Researcher: The target is an SDR family NAD(P)-dependent oxidoreductase from Nocardia fluminea: MNRMQHTVALVTGAAGGMGRAHCRRLAEEGADIIALDIEAAAAELAETSREVESLGRQCITGIADVRDQASLDVAVADGVAALGRLDVIVANAGIYTDLGLSWELSDQAWQRTIDINLTGMWHTVRAAVPALSDGGSVVIVSSTNGIVGGGAAAPHTARHPARVGGAPPPAPPGLRFRQP

The starting design is a 64-residue minibinder: DSLIVEMHMRALRDEDGNKVLLAKVTVKTDKEVRYFYYYIVIKNGEADIRRISEEEYEEIYKKH

Predicted starting complex, target first:
């Protein structure tokens, strides 16, 4: 049987690119999907939903911008209510990948980079982790080769990450990559 | 020149019942791979993020 049988996965930025690939792969492994993206990507999100359903799995779509806590809370709650559980979170939207420091590998520079990305995923964590099963997973993969989350690339001095309760730095919308 | 950041967080609970994310962050370049570990407590809609050692991560991971 499939490794993800009887599991539910949330994917942000699900309308295209890596997000759609995540949805397809998780569904191939037997997961039902909560697939979220912004309104501008609604048609592409519907295509992702059809792919998941063609694999025999349920797909609940929702319109949410990961920078807007209220819309994300509603979309996540609706998906969890429909599918009954949450086991995996793939935070594909809102990831900041322009580090500006790729050649300087000090621990301080890397910690700042990590803190910015943790801040960027905060809305998703706040919305979804309370529903996440014990032993469930949050997964993020980002790469400068395959730009994720669009081109809002101006780096900022990293914000202090110790208490992430405020708005994170603006993340790019869940843009699909056509070609690097 | 490539940079890949992978984060894997496993959900568990602390002794007080708060949701915790035990995080392993892998950072890869063309020349090296580095690992960073975090213990993140989520309480009252806030996150308290603490960097931990690999040894502490492994102990917590095995326990759960």
């Amino acid at each position: 049987m499939n490794r993800m049988q009887h599991t539910v996965a949330l994917v942000t930025g699900a309308a295209g690119g890596m997000g759609r690939a995540h949805c397809r792969r998780l569904a191939e492994e037997g997961a039902d999907i909560i697939a979220l993206d912004i309104e501008a990507a609604a048609a592409e999100l519907a295509e992702t939903s059809r792919e998941v359903e063609s694999l025999g799995r349920q797909c609940i779509t929702g319109i949410a911008d990961v920078r807007d806590q209220a819309s994300l809370d509603v979309a996540v709650a609706d998906g969890v209510a429909a599918l009954g559980r949450l086991d995996v979170i793939v935070a594909n939207a809102g990831i900041y990948t322009d580090l500006g420091l790729s050649w300087e590998l000090s621990d301080q520079a890397w910690q700042r980079t990590i803190d910015i990305n943790l801040t960027g995923m905060w809305h998703t964590v706040r919305a979804a982790v309370p529903a996440l099963s014990d032993g469930g997973s949050v997964v993020i993969v980002s790469s400068t080769n395959g730009i994720v989350g669009g081109g809002a690339a101006a780096p900022h001095t990293a914000r202090h990450p110790a208490r992430v309760g405020g708005a994170p730095p603006p993340a790019p919308p869940g843009l699909r990559f056509r070609q690097p | 020149d490539s940079l890949i950041v992978e984060m894997h967080m496993r959900a568990l609970r602390d002794e007080d019942g708060n949701k915790v994310l035990l995080a392993k962050v892998t950072v890869k370049t063309d020349k090296e791979v580095r690992y960073f570990y975090y213990y993140i407590v989520i309480k009252n809609g806030e996150a308290d993020i603490r960097r931990i050692s690999e040894e502490e991560y492994e102990e917590i991971y095995k326990k759960h």

Where does it sit?

Modeller: Its first strand pairs, backbone to backbone, with the target strand running from Gly135 to Ser142. Side chains from its sheet cover a helical, largely hydrophobic surface that includes the target's Trp110, Ile114, Leu118, Trp122 and Val129. Nothing here is measured: the structures and all effects on binding are a model's predictions.

Researcher: The starting design is our parent sequence, and each step is compared with the best so far. What do I42K and R51L do?

Modeller: Together they give a large predicted loss. In the parent, binder Ile42 rests against target Val129, and binder Arg51 hydrogen-bonds to target Gln111. The variant has no reliable placement. A charge at a hydrophobic contact and a lost hydrogen bond are both plausible causes.

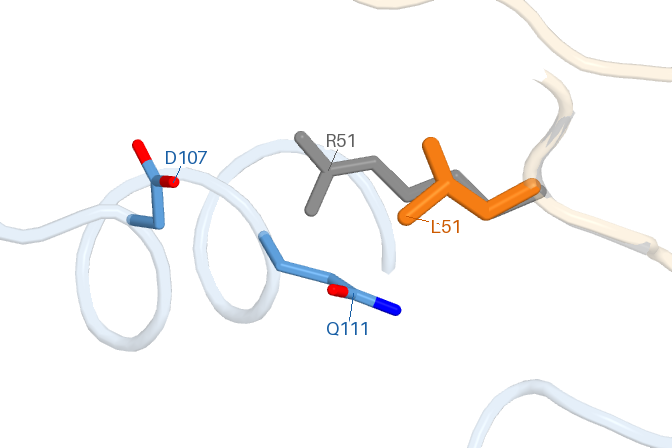
R51L near target Asp107 and Gln111, overlaid on the parent's pose, with the old side chain gray, the new one orange and target residues blue. In every panel, a dashed line is a polar contact in that particular model; the discussion ignores those that don't recur across predictions.

Researcher: What about E6P, in the first strand?

Modeller: It is predicted to be harmless, and the parent stays. Glu6 lies against target Val141, whereas proline only grazes Ile140. Proline lacks a backbone NH and usually suits strands poorly, and the binder's Leu3 and Val5 do lose backbone pairing. A new contact from binder Asp48 to target Arg178 may compensate.

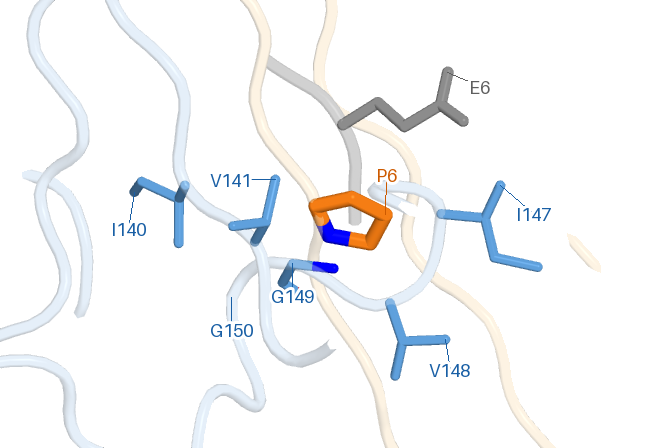
E6P with target Ile140, Val141 and the stretch from Ile147 to Gly150.

Researcher: And E46P with R51F, both in the fourth strand?

Modeller: They are predicted to weaken binding greatly. Pro46 trades a faint contact with target Trp122 for one with Arg176, and Phe51 meets Pro168 instead of hydrogen-bonding to Gln111. The binder shifts, losing hydrophobic contacts with target Trp110 and Val129. Either mutation could be responsible.

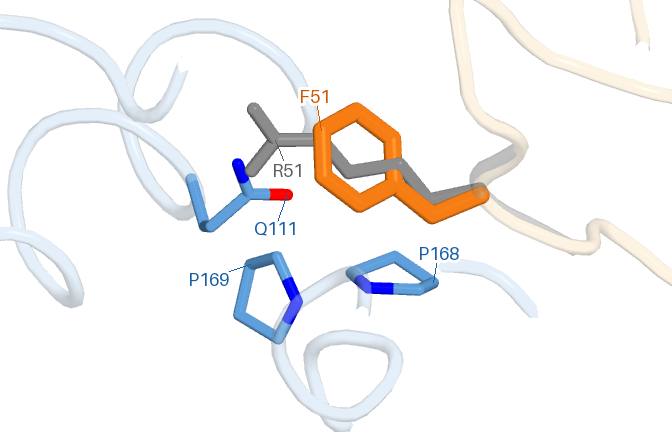
R51F with target Gln111, Pro168 and Pro169, the old binder overlaid on the new pose.

Researcher: How does M7K fare?

Modeller: It is predicted to be harmful. Met7 reaches from the first strand to target Ile114, Asn117 and Ile140. Lysine keeps the backbone pairing and adds a hydrogen bond to Asn117, but loses Ile114. That bond probably cannot repay the cost of placing a charge in such hydrophobic surroundings.

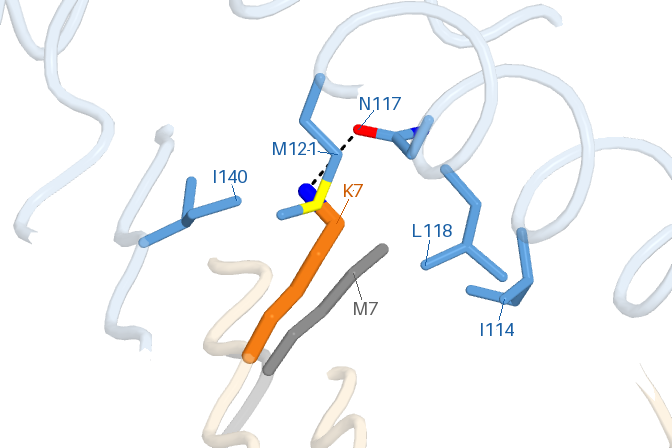
M7K among target Ile114, Asn117, Leu118, Met121 and Ile140.

Researcher: Next come R13D and L21S.

Modeller: The predicted loss is large. Binder Arg13 forms a salt bridge with target Asp134, and Leu21, in the second strand, covers target Val129. No dependable pose emerges for the variant. Aspartate could repel Asp134 and serine offers little hydrophobic surface, but their effects cannot be separated.

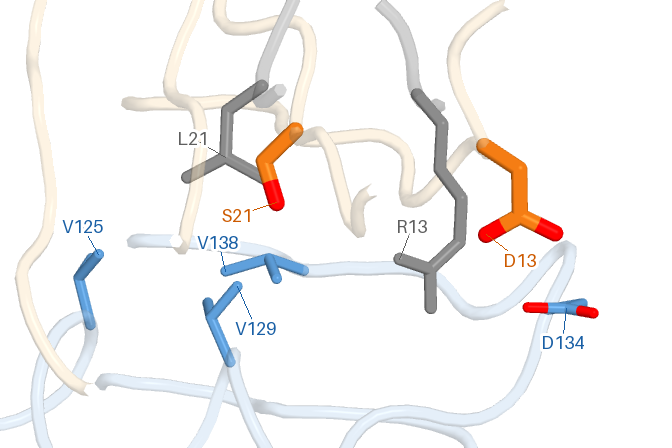
L21S and R13D with target Val125, Val129, Asp134 and Val138.

Researcher: What does Y38R do in the third strand?

Modeller: It is predicted to strengthen binding, and it joins the parent sequence. Tyrosine leans on target Ile114. Arginine instead hydrogen-bonds to the side chain and backbone of Gln111 and forms a salt bridge with Asp115. A long, positive side chain seems well matched to this polar edge of the helix.

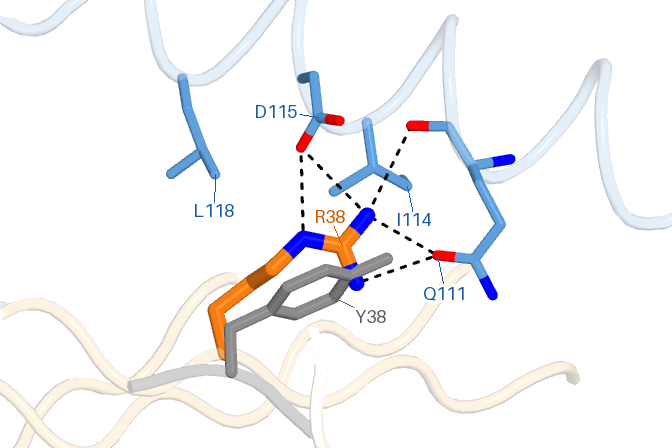
Y38R with target Gln111, Ile114, Asp115 and Leu118.

Researcher: With Arg38 in place, what about E46V?

Modeller: No real change is predicted, so Glu46 stays. Both side chains touch target Gly174, and valine also reaches Arg176. The negative charge here appears dispensable in this parent.

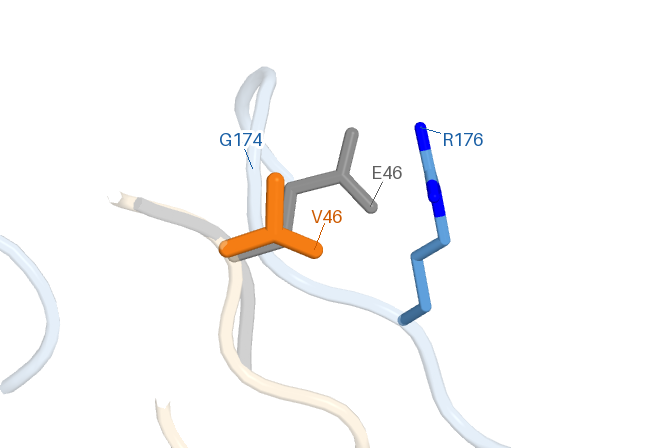
E46V beside target Gly174 and Arg176.

Researcher: And D1E together with R10E?

Modeller: That pair is a predicted loss. The binder's first residue only skims the target either way. Arg10 brushes target Gly136, while Glu10 settles against Gly135, and binder His8 loses its contact with Val139. These modest changes do not clearly explain the result.

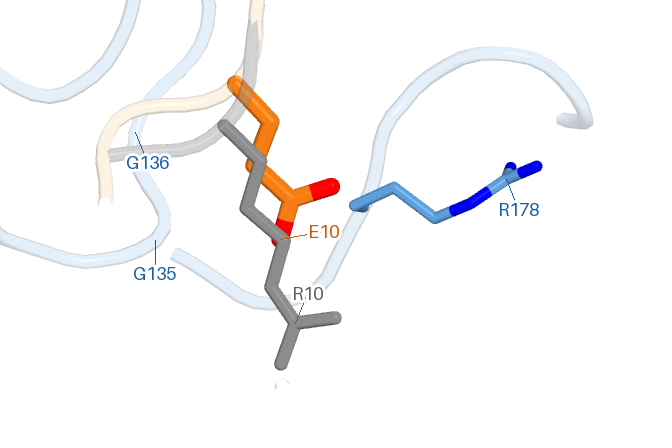
R10E with target Gly135, Gly136 and Arg178.

Researcher: What happens with V5N?

Modeller: It is predicted to be harmless, though it is not carried forward. Asparagine gives up valine's contact with target Ile95 but keeps the backbone pairing with Ser142. The backbone seems to matter more than the side chain here.

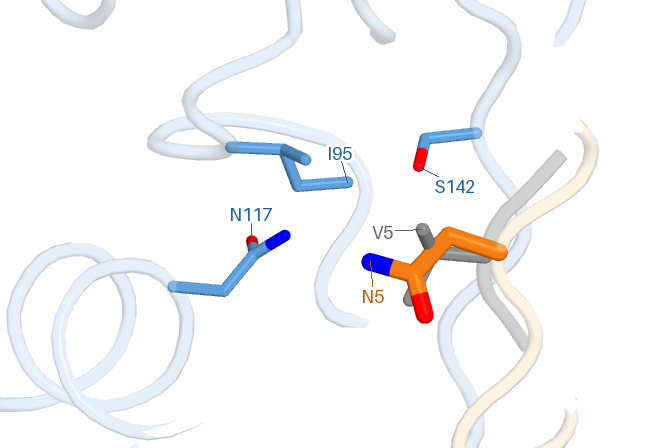
V5N with target Ile95, Asn117 and Ser142.

Researcher: Further along that strand, what about H8V and M9I?

Modeller: They are predicted to be very harmful. His8 lies against target Val139, while valine only brushes Val138. Ile9 keeps methionine's backbone pairing and contact with Val138 but no longer reaches Met121. Branched residues generally suit strands, but these shorter ones may fill the interface less well. Neither can be blamed alone.

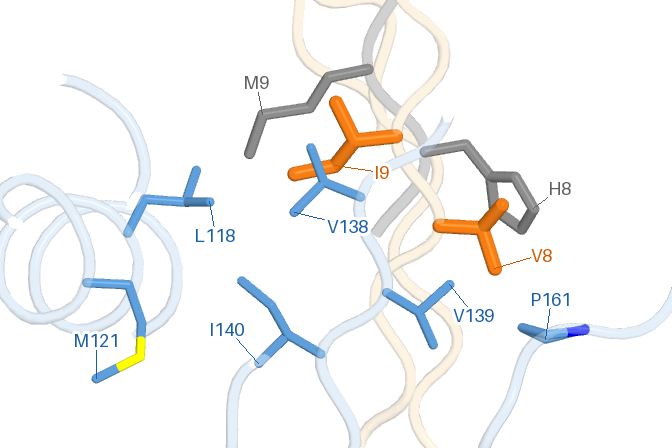
M9I and H8V with target Leu118, Met121, Val138, Val139, Ile140 and Pro161.

Researcher: How do A11L and I49V turn out?

Modeller: They give a predicted gain, and both enter the parent sequence. Leu11 keeps alanine's contact with target Leu132 and its backbone bonds to Gly135 and Gly136. Val49, in the fourth strand, keeps Phe177 and the pairing with Arg176 and Arg178, but touches Leu118 in place of Leu175. A better hydrophobic fit at either position could explain it.

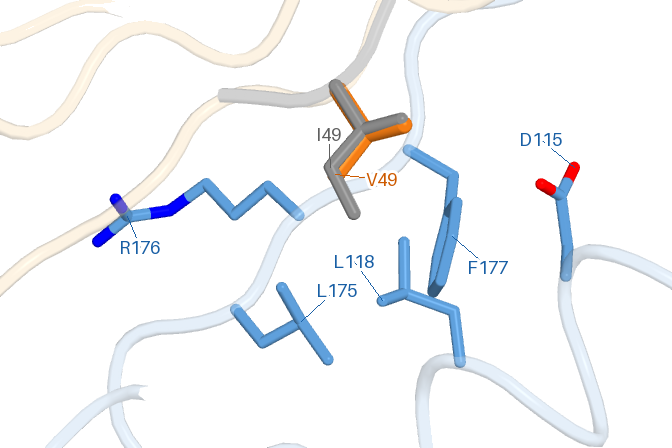
I49V with target Asp115, Leu118, Leu175, Arg176 and Phe177.

Researcher: What do E46Y and R51H do to that new parent?

Modeller: They are predicted to weaken binding. Tyr46 still touches target Arg176 but cannot keep glutamate's salt bridge to it. His51 retains Gln111, replaces arginine's salt bridge to Asp115 with a hydrogen bond, and loses Gln179 and Pro180. Since valine was tolerated at 46 earlier, losing that charge may not be the whole explanation.

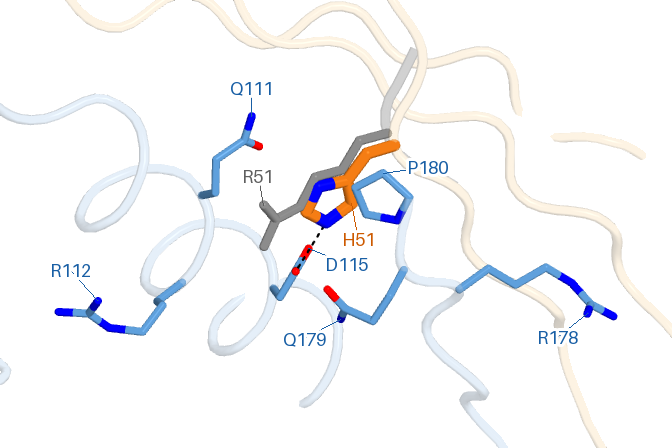
R51H with target Gln111, Arg112, Asp115, Arg178, Gln179 and Pro180.

Researcher: And E32L with R38E?

Modeller: The combination is predicted to be harmful. In a binder loop, Leu32 finds target Trp110, where glutamate had no stable contact. Glu38 still hydrogen-bonds to Gln111, but now sets a negative charge beside Asp115. Turning a salt bridge into repulsion is the likelier cause, although the mutations come together.

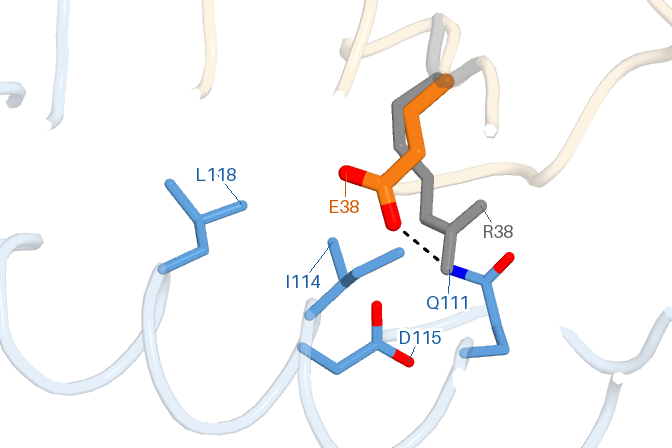
R38E with target Gln111, Ile114, Asp115 and Leu118.

Researcher: What about R13T and V49A?

Modeller: A large loss is predicted. Thr13 hardly reaches target Asp134, so the salt bridge goes. Ala49 keeps its backbone pairing and Phe177 but loses Leu118. Binder Lys19 also lets go of the target backbone at Val129 and Pro130. Both side chains may simply be too short for their partners.

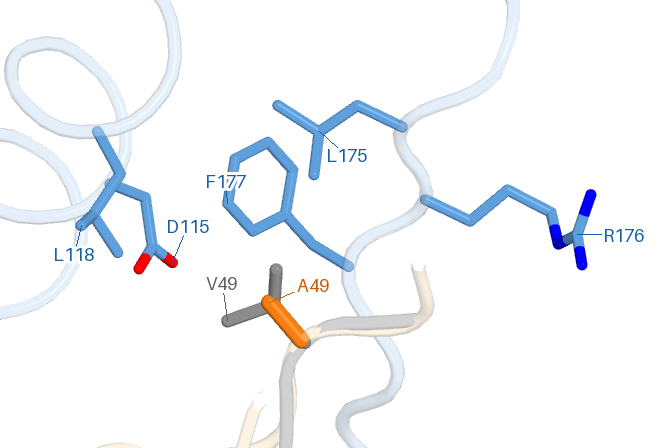
V49A with target Asp115, Leu118, Leu175, Arg176 and Phe177.

Researcher: Near the N-terminus, how do L3I and E6I fare?

Modeller: They are predicted to be helpful, and the parent sequence takes both. Ile3 keeps leucine's contacts with target Ile95, Trp110 and Thr144, including the backbone bonds, and exchanges Trp103 for Leu101. Ile6 only skims Val139 to Val141, where glutamate lay against Val141. A better fit at 3 or a strand-favoring residue at 6 might help, but neither is isolated.

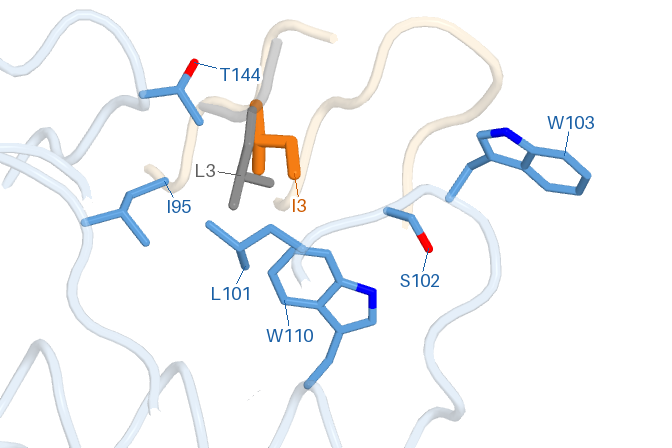
L3I with target Ile95, Leu101, Ser102, Trp103, Trp110 and Thr144.

Researcher: Then I3Y with K19Y?

Modeller: These are predicted to weaken binding severely. Binder Ile3 occupies the hydrophobic niche just described, and Lys19 hydrogen-bonds to the backbone of target Val129 and Pro130. The variant's position is too uncertain to read contacts from. Tyrosine may crowd the niche, or fail to replace lysine's bonds at the end of the helix.

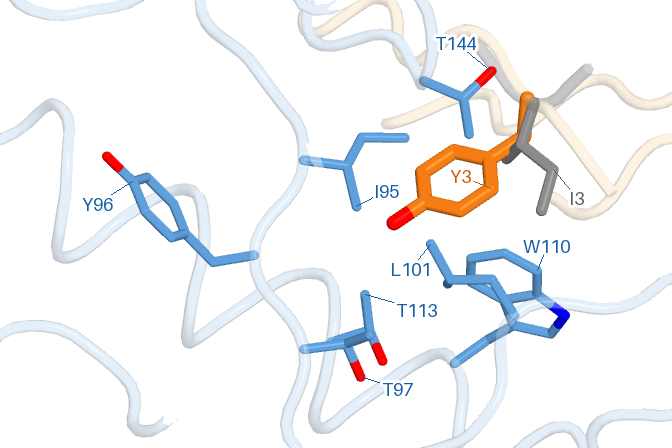
I3Y overlaid on the parent's pose, with target Ile95, Tyr96, Thr97, Leu101, Trp110, Thr113 and Thr144.

Researcher: What does R51H do when paired with D48E?

Modeller: This pair is predicted to be harmless, and the parent is unchanged. Glu48 preserves aspartate's salt bridge to target Arg176 and its contact with Arg178, though binder Glu46 loses its own bridge. His51 again touches Gln111 and hydrogen-bonds to Asp115 in place of a salt bridge. Histidine can apparently serve here, which points toward E46Y in the earlier loss, although the parents differ.

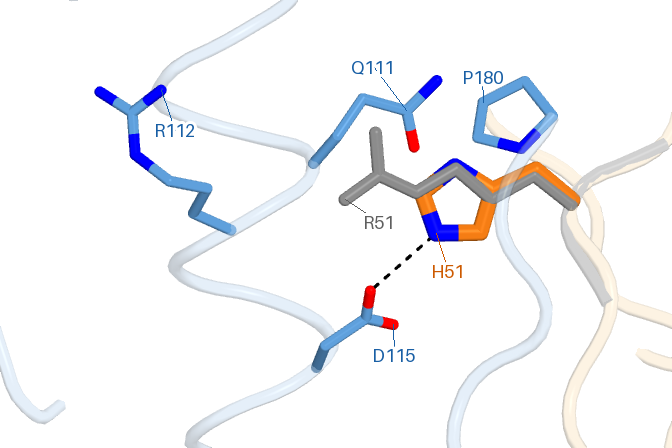
R51H with target Gln111, Arg112, Asp115 and Pro180.

Researcher: And D1S with F36V?

Modeller: They bring a large predicted loss. Residue 1 stays at the fringe, near target Thr144. Phe36, in the third strand, spans target Asp107, Trp110, Gln111 and Ile114, whereas valine reaches only Gln111. Losing that broad aromatic cover is the probable cause, though a contribution from D1S cannot be excluded.

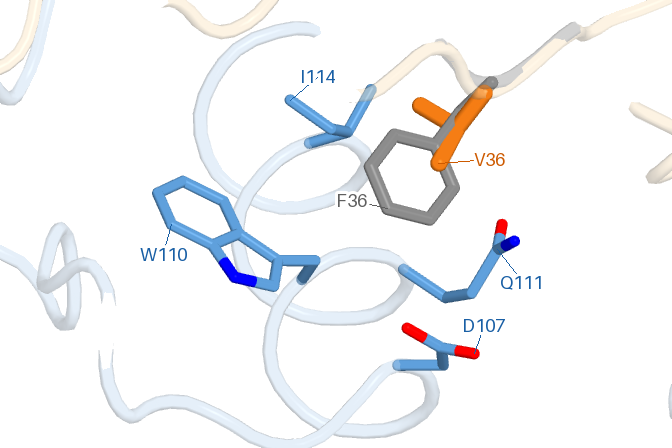
F36V with target Asp107, Trp110, Gln111 and Ile114.

Researcher: Which design comes out best overall?

Modeller: The one carrying L3I, E6I, A11L, Y38R and I49V. It is a large predicted gain over the start, with a confidently modelled interface: DSIIVIMHMRLLRDEDGNKVLLAKVTVKTDKEVRYFYRYIVIKNGEADVRRISEEEYEEIYKKH

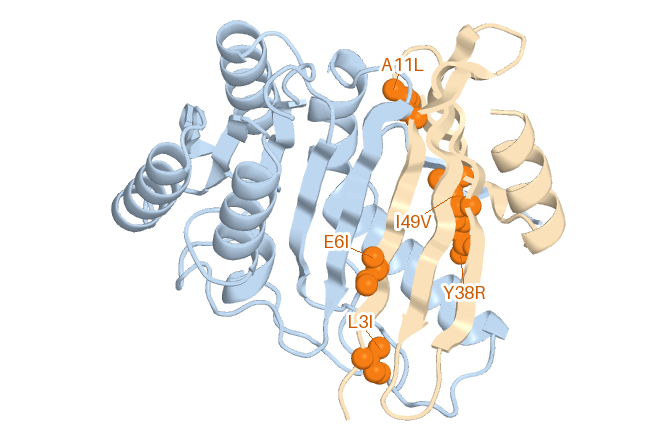
The final complex, with the target pale blue, the binder pale orange and side chains that differ from the start as orange spheres.

Researcher: So what does this target want from a binder?

Modeller: The predictions favor a sheet that pairs with the target along both its first and fourth strands and covers the helical surface between them with hydrophobic side chains. That means binder Ile3 near target Ile95 and Trp110, Met7 and Phe36 over Ile114, Leu11 at Leu132, Leu21 and Ile42 at Val129, and Val49 between Leu118 and Phe177. His8 and Met9 are also worth keeping against the target strand.

Around the rim they favor complementary polar groups: binder Arg38 at target Gln111 and Asp115, Arg13 at Asp134, Lys19 at the helix end, an acid at 48 facing Arg176, and arginine or histidine at 51. Positions 5 and 6 look more forgiving, and 46 tolerates valine.

They argue against lysine at 7, acids facing Asp115 or Asp134, smaller side chains at 21, 36 or 49, and tyrosine at 3, 19 or 46. Only Y38R and M7K are isolated as a predicted gain and loss, so the preferences drawn from paired mutations are less certain.